Interviewer: A phenylalanine on an exposed strand marks this site on a bacterial ACT domain-containing protein. The target sequence is MSERLELPLHDQRALAKVLTALTRTGCTATSVRANFGDSYSAVITIEGAPLNLRRLTAMISRLISTHQEEYR

The starting 91-residue minibinder is NNNEKSLEIDISKYLSMLKKAYLKDSFRAIRQQIRIFKREAKKTTDPIEKEKYRFFIRLLRNFIEEVRADRRAAGEEGEEEEEEEEEEEEQ

Computed backbone of the complex, before any changes:
């Protein structure tokens, strides 16, 4: 199963946490590209079993939500 | 809407290095890559390329810190991973 994720990130710490989550869930990333300028973002193309992809997406969603609230 | 000046940074080719560092709890390769990026940043006269190398350096440092914090908080993951690592053949 392949998924493409566009993630709004505020800084590199969030990106580092996403990269760690990729490794922990055992998903195979085929592309990870980060953009920075006015705002940081990352586009990630991931391949893996549906269950692993669901776990990764949940972890990323929590990282983004928690980071946004703390950073206000 | 795409009127922002952004730099696209491809991290894909470093994913294998990051995975190995996580699994082996060894950051030798990452620290070596940081030294390479520092050297390239000093050689580069293009400010955009210099920012690209500085971005990589900060990212790699943040990754190391995240992995160390994660493993110390879990504690138990280190033991389980060591057992799996001993079975693995190197290629």
């Amino acid at each position: 199963m392949s998924e493409r994720l566009e993630l709004p990130l505020h800084d590199q710490r969030a990106l580092a946490k996403v990269l760690t989550a990729l490794t922990r869930t055992g998903c195979t990333a085929t592309s990870v590209r980060a953009n920075f300028g006015d705002s940081y973002s990352a586009v990630i193309t991931i391949e893996g079993a549906p269950l692993n992809l669901r776990r990764l997406t949940a972890m990323i969603s929590r990282l983004i939500s928690t980071h946004q609230e703390e950073y206000r | 809407n795409n009127n922002e000046k952004s730099l696209e940074i491809d991290i894909s080719k470093y994913l294998s290095m990051l995975k190995k560092a996580y699994l082996k709890d060894s950051f030798r390769a990452i620290r070596q890559q940081i030294r390479i990026f520092k050297r390239e940043a000093k050689k580069t006269t293009d400010p955009i390329e210099k920012e690209k190398y500085r971005f990589f350096i900060r990212l790699l440092r943040n990754f190391i810190e995240e992995v160390r914090a994660d493993r110390r908080a879990a504690g138990e993951e280190g033991e389980e991973e060591e057992e799996e690592e001993e079975e693995e053949e190197e290629q």

How do they meet?

Designer: A binder strand pairs with target Val32 to Phe36, while binder helices cover target Gln12 to Arg24. All structures and outcomes here are model predictions, plausible but unconfirmed by measurement.

Interviewer: Take L7A/E8M. Binder Leu7 pairs with target Phe36, and Glu8 forms a salt bridge with target Arg33.

Designer: It is predicted to be neutral, so the start remains the current lead. Ala7 packs against target Phe36 and Met8 along Arg33 to Asn35, perhaps offsetting the lost polar bonds.

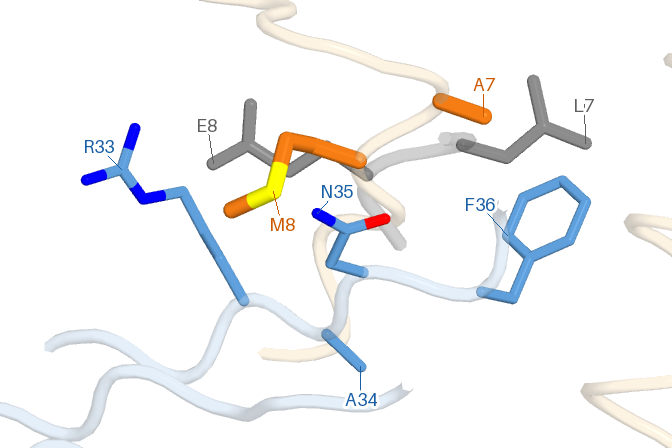
L7A/E8M near target Arg33 to Phe36, with old side chains gray, new ones orange and target residues blue. These views use one predicted model apiece and draw its polar contacts as dashes; the text goes by what most predictions agree on, which may be fewer bonds.

Interviewer: And I9V/D10Y/E66M? Ile9 pairs with target Ala34, Asp10 touches Arg33, and helical Glu66 meets Ala16 and Lys17.

Designer: Computed binding drops sharply. No reliable pose emerges, so the cause stays unclear.

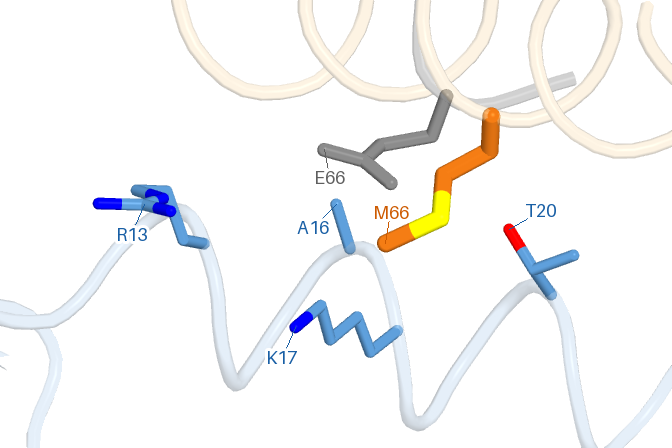
E66M beside target Arg13, Ala16, Lys17 and Thr20.

Interviewer: What about I11V/S12E/R58H? Loop residue Ile11 contacts target Leu15 and Val32, Ser12 hydrogen-bonds to Val32's backbone, and Arg58 touches Gln12.

Designer: It underperforms in silico. Val11 meets target Ala29 and Val32, and His58 keeps Gln12, but Glu12 finds no steady partner. The strand pairing slips two residues, which probably hurts.

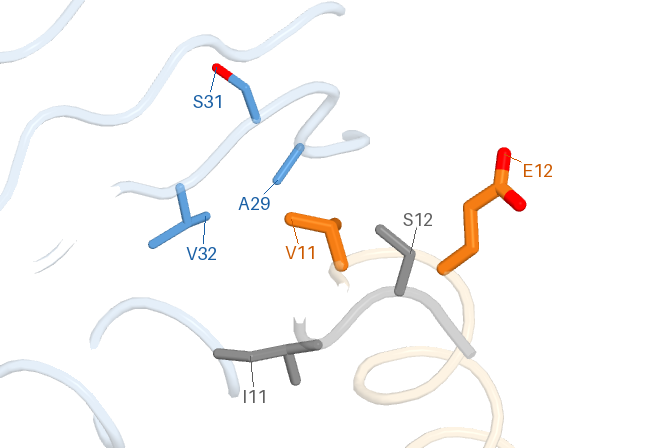
I11V/S12E near target Ala29, Ser31 and Val32, with the old binder overlaid on the new pose.

Interviewer: I11S/L59Y changes Ile11 again, plus Leu59, which lies against target Leu15, Ala16 and Leu19.

Designer: That comes out far behind in the prediction, without a dependable pose. Serine may offer too little hydrophobic surface, or tyrosine may crowd the target helix.

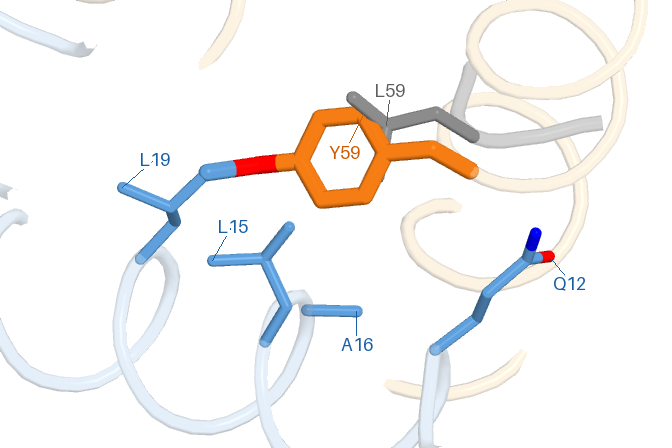
L59Y beside target Gln12, Leu15, Ala16 and Leu19.

Interviewer: How does N62L fare? Helical Asn62 only grazes target Gln12, Arg13 and Ala16.

Designer: Computed binding goes up, making this the current lead. Leu62 packs against target Gln12 and Arg13, probably covering their side-chain carbons, and binder Glu65 gains a salt bridge to Arg13.

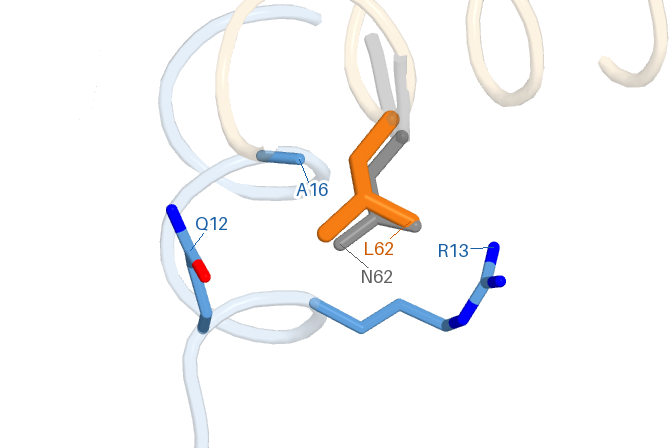
N62L beside target Gln12, Arg13 and Ala16.

Interviewer: Consider I11F/L15W/K19L. Besides Ile11, it changes binder Leu15, against target Ala29 and Val32, and Lys19, against Thr23.

Designer: It is predicted to be deleterious. Phe11 reaches target Leu19, Trp15 reaches Leu22, and binder Leu19 keeps Thr23. The strand slips again, possibly displaced by the bulky rings.

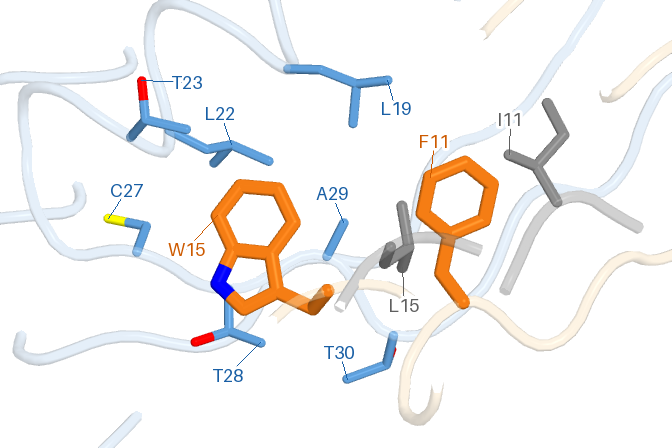
I11F/L15W near target Leu19, Leu22, Thr23 and Ala29.

Interviewer: And E51A, where helical Glu51 has no steady target contact?

Designer: Computed binding holds level, and the change is not kept. Alanine finds no partner either, suggesting a peripheral position.

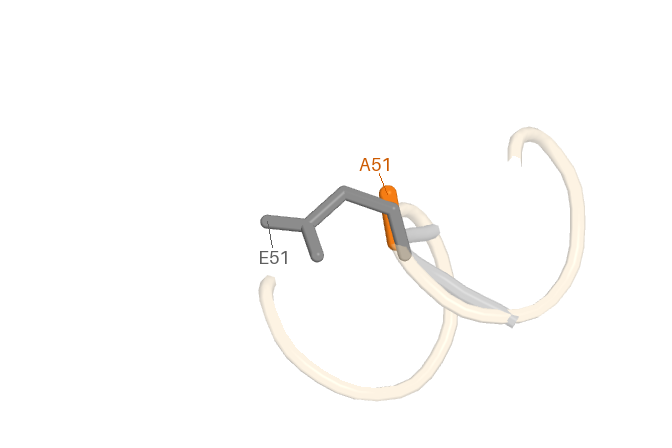
E51A, with no target residue close enough to draw.

Interviewer: What of S12G? Ser12, on the binder's first helix, hydrogen-bonds to target Ser31 and Val32.

Designer: It comes out behind in the prediction. Glycine makes no steady contact, and binder Leu15 loses target Val32. The serine hydroxyl likely anchors this junction.

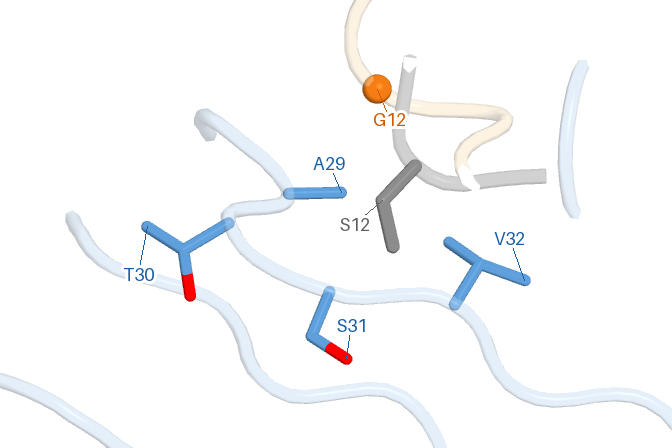
S12G near target Ala29 to Val32.

Interviewer: L7F/I11L/L62N changes Leu7 at target Phe36, Ile11 at Leu15 and Val32, and Leu62 at Gln12 and Arg13.

Designer: Computed binding goes down. Phe7 loses its backbone bond, Leu11 loses target Leu15, and Asn62 makes only glancing contact. Undoing the earlier gain could be explanation enough.

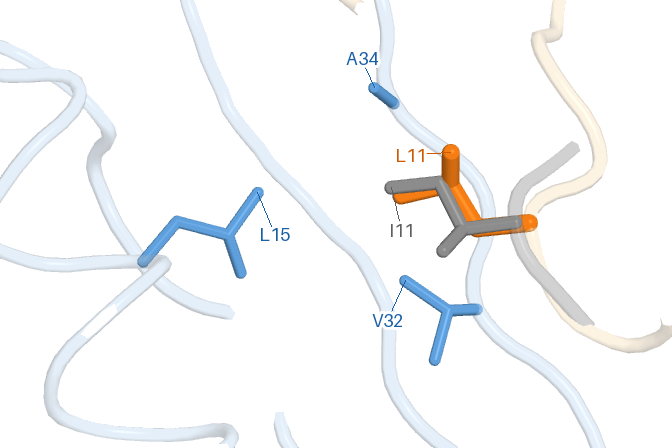
I11L beside target Leu15, Val32 and Ala34.

Interviewer: And L15M/L59A/E66K? Binder Leu15 covers target Ala29 and Val32, Leu59 covers the helix around Ala16, and Glu66 now bridges to Arg13.

Designer: This variant underperforms in silico. The pose shifts, leaving Met15 against target Leu22, Ala59 against just Leu15, and Lys66 against Thr20. Reduced packing and the reversed charge may both contribute.

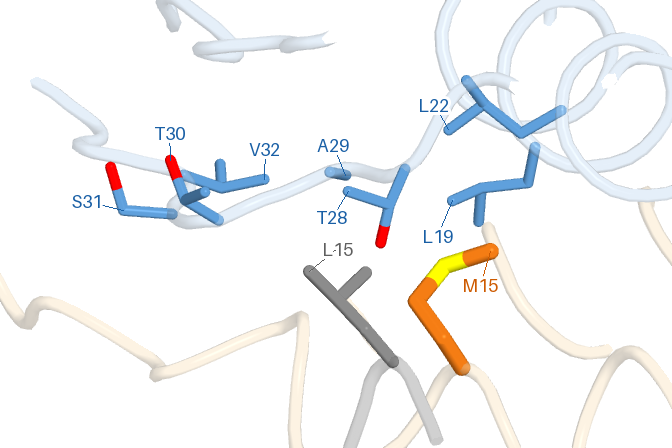
L15M near target Leu22, Ala29 and Val32.

Interviewer: How about S12T, at the serine bonded to target Ser31 and Val32?

Designer: It is predicted to be neutral, so the current lead stays. Threonine still bonds to target Val32's backbone, consistent with a small hydroxyl side chain sufficing.

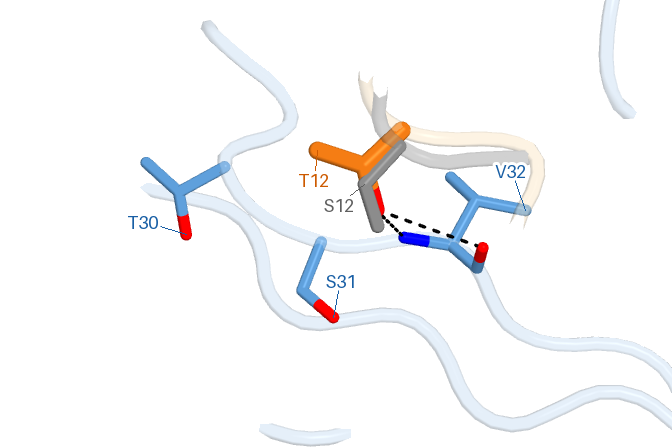
S12T beside target Thr30, Ser31 and Val32.

Interviewer: And D10F, where strand residue Asp10 rests against target Arg33?

Designer: Computed binding falls. Phe10 has no steady partner, and backbone bonds to target Val32, Ala34 and Phe36 disappear. An aromatic ring here seems to disturb pairing, which might also explain the D10Y variant.

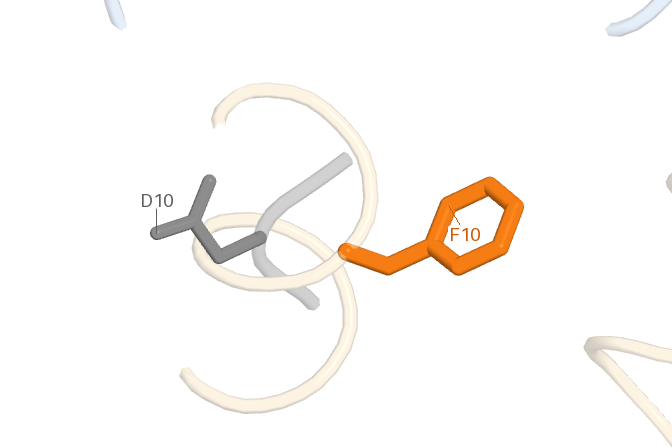
D10F, with the old binder overlaid on the new pose and no target residue close enough to draw.

Interviewer: Take S6N/S12T/F63Y. Loop residue Ser6 skims target Asn35 to Gly37, Ser12 holds Ser31 and Val32, and Phe63 covers Leu19, Thr20 and Thr23.

Designer: It outperforms in silico and becomes the current lead. Asn6 remains loosely engaged, Thr12 retains target Val32, and Tyr63 keeps Leu19 and Thr20. Binder Tyr22 and Leu23 gain target Thr20 and Thr23, respectively. Since S12T alone is neutral, the other changes probably matter more.

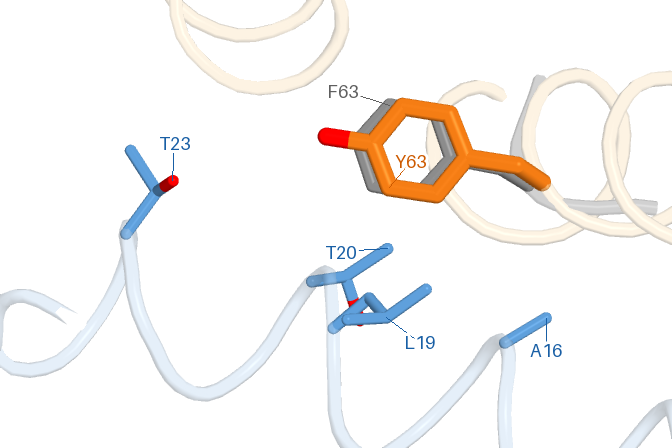
F63Y beside target Ala16, Leu19, Thr20 and Thr23.

Interviewer: What about F55Y/E65A? Helical Phe55 touches target Gln12 and Phe36, and Glu65 bridges to Arg13.

Designer: The prediction is a draw, and neither change is kept. Tyr55 preserves those contacts, while Ala65 loses the bridge, which may be dispensable with binder Glu66 nearby.

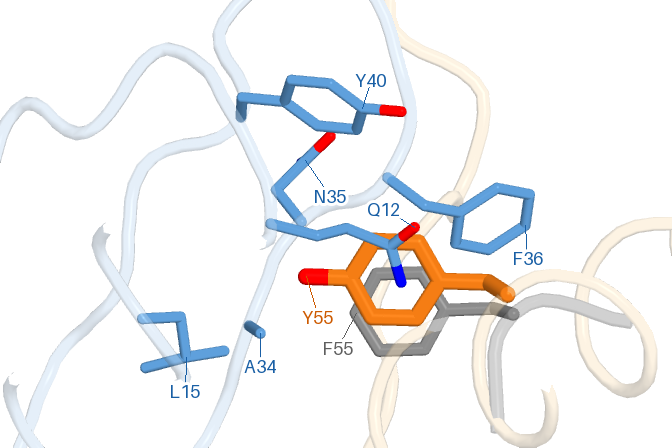
F55Y near target Gln12, Leu15, Ala34 and Phe36.

Interviewer: And E8S/I9T? Glu8 by now only brushes target Ala34 and Asn35, while Ile9 pairs with Ala34 and touches Phe36.

Designer: This comes out ahead in the prediction and is the new current lead. Ser8 hydrogen-bonds to target Arg33, Thr9 preserves isoleucine's contacts, and binder Asn6 gains bonds to target Ser39. The added polar bonds plausibly help, though neither change is isolated.

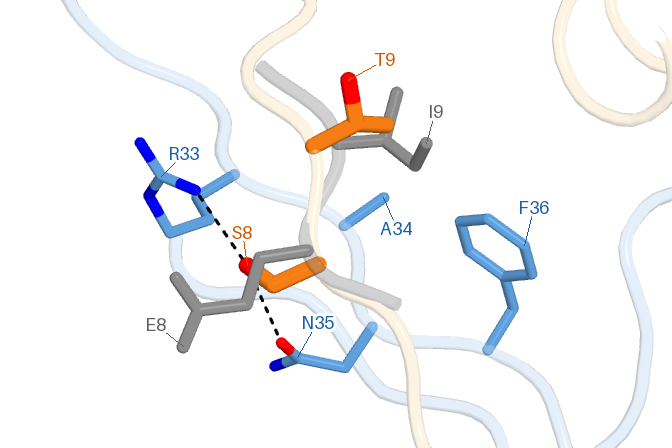
E8S/I9T beside target Arg33 to Phe36.

Interviewer: Consider S8F/K19N/L59N. Ser8 bonds to target Arg33, Lys19 hardly reaches Thr23, and Leu59 covers Leu15, Ala16 and Leu19.

Designer: It is predicted to be strongly deleterious, with no trustworthy pose. Polar asparagine against that hydrophobic patch is one suspect, and losing the serine's bond is another.

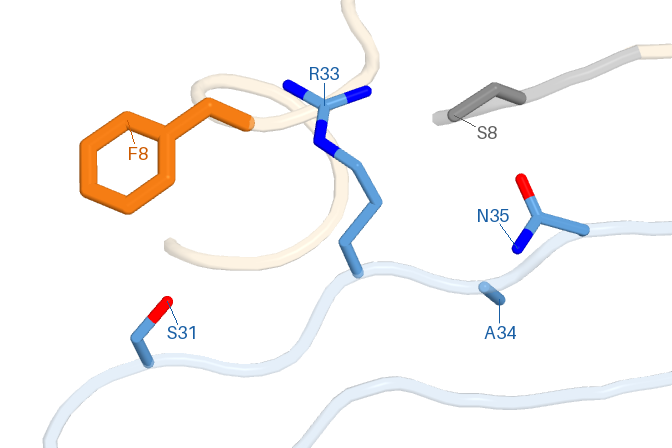
S8F near target Ser31 and Arg33 to Asn35, with the variant overlaid on the earlier pose.

Interviewer: And K5R? Loop residue Lys5 lightly touches target Phe36 to Asp38.

Designer: Computed binding is about the same, so Lys5 stays. Arginine adds a salt bridge and backbone bond to target Asp38, but such bonds may gain little when they compete with water.

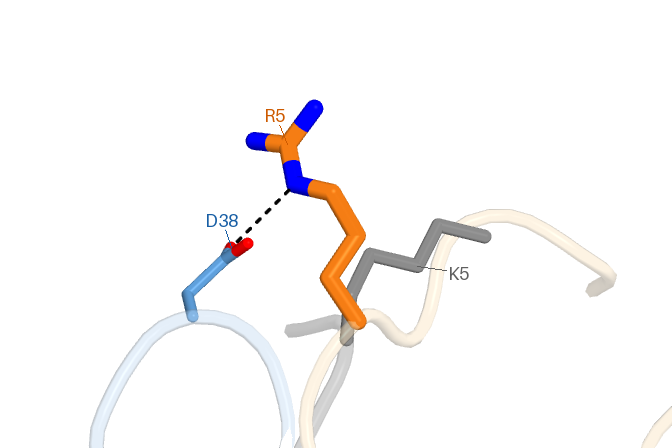
K5R beside target Asp38.

Interviewer: What about N6S/Y22H/L62S? Asn6 bonds to target Asp38 and Ser39, Tyr22 covers Thr20 and Thr23, and Leu62 covers Gln12 and Arg13.

Designer: It underperforms badly in silico. Ser6 loses steady contact, His22 keeps only target Thr23, and Ser62 scarcely touches the helix. Loosening several regions together probably compounds the cost.

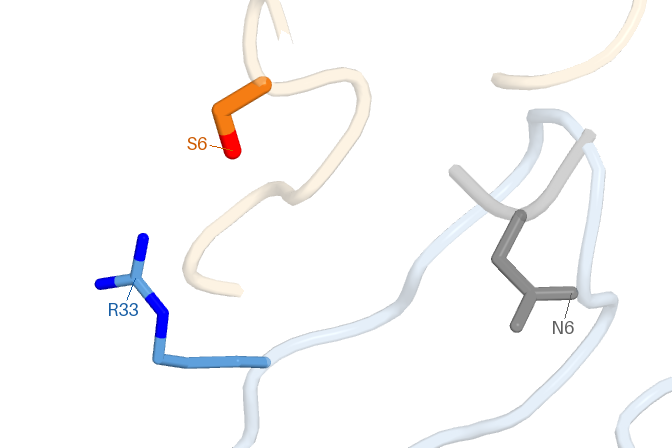
N6S with target Arg33, the old binder overlaid on the new pose.

Interviewer: Which design is best overall?

Designer: The one carrying S6N/E8S/I9T/S12T/N62L/F63Y, predicted to bind far better than the start: NNNEKNLSTDITKYLSMLKKAYLKDSFRAIRQQIRIFKREAKKTTDPIEKEKYRFFIRLLRLYIEEVRADRRAAGEEGEEEEEEEEEEEEQ

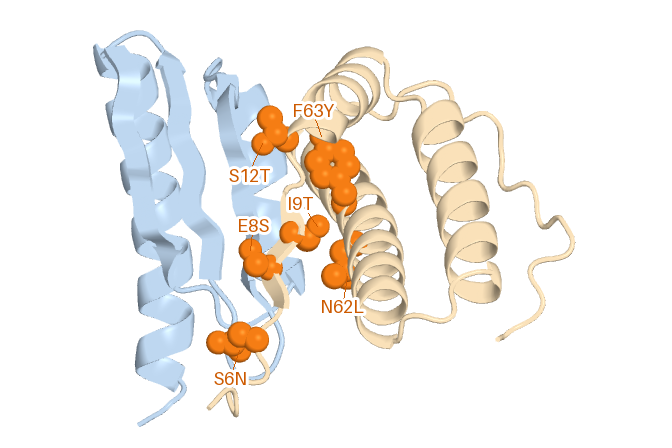
The final complex, with the target pale blue, the binder pale orange and side chains differing from the start as orange spheres.

Interviewer: What does this target want from a binder?

Designer: The predictions favor a strand held in register, with binder positions 7, 9 and 11 paired to target Phe36, Ala34 and Val32. Around it, they favor Asn6 bonding to the target loop, Ser8 bonding to target Arg33, and serine or threonine at 12.

On the binder helices, they favor leucines at 15, 59 and 62, aromatics at 22, 55 and 63, and acidic Glu66 and Asp70 facing target Arg13 and Arg24. Much of that rests on combined changes or modelled contacts alone.

They disfavor an aromatic at binder position 10 and glycine at 12. Every variant replacing Ile11 or Leu59 also falls behind, though always alongside other changes.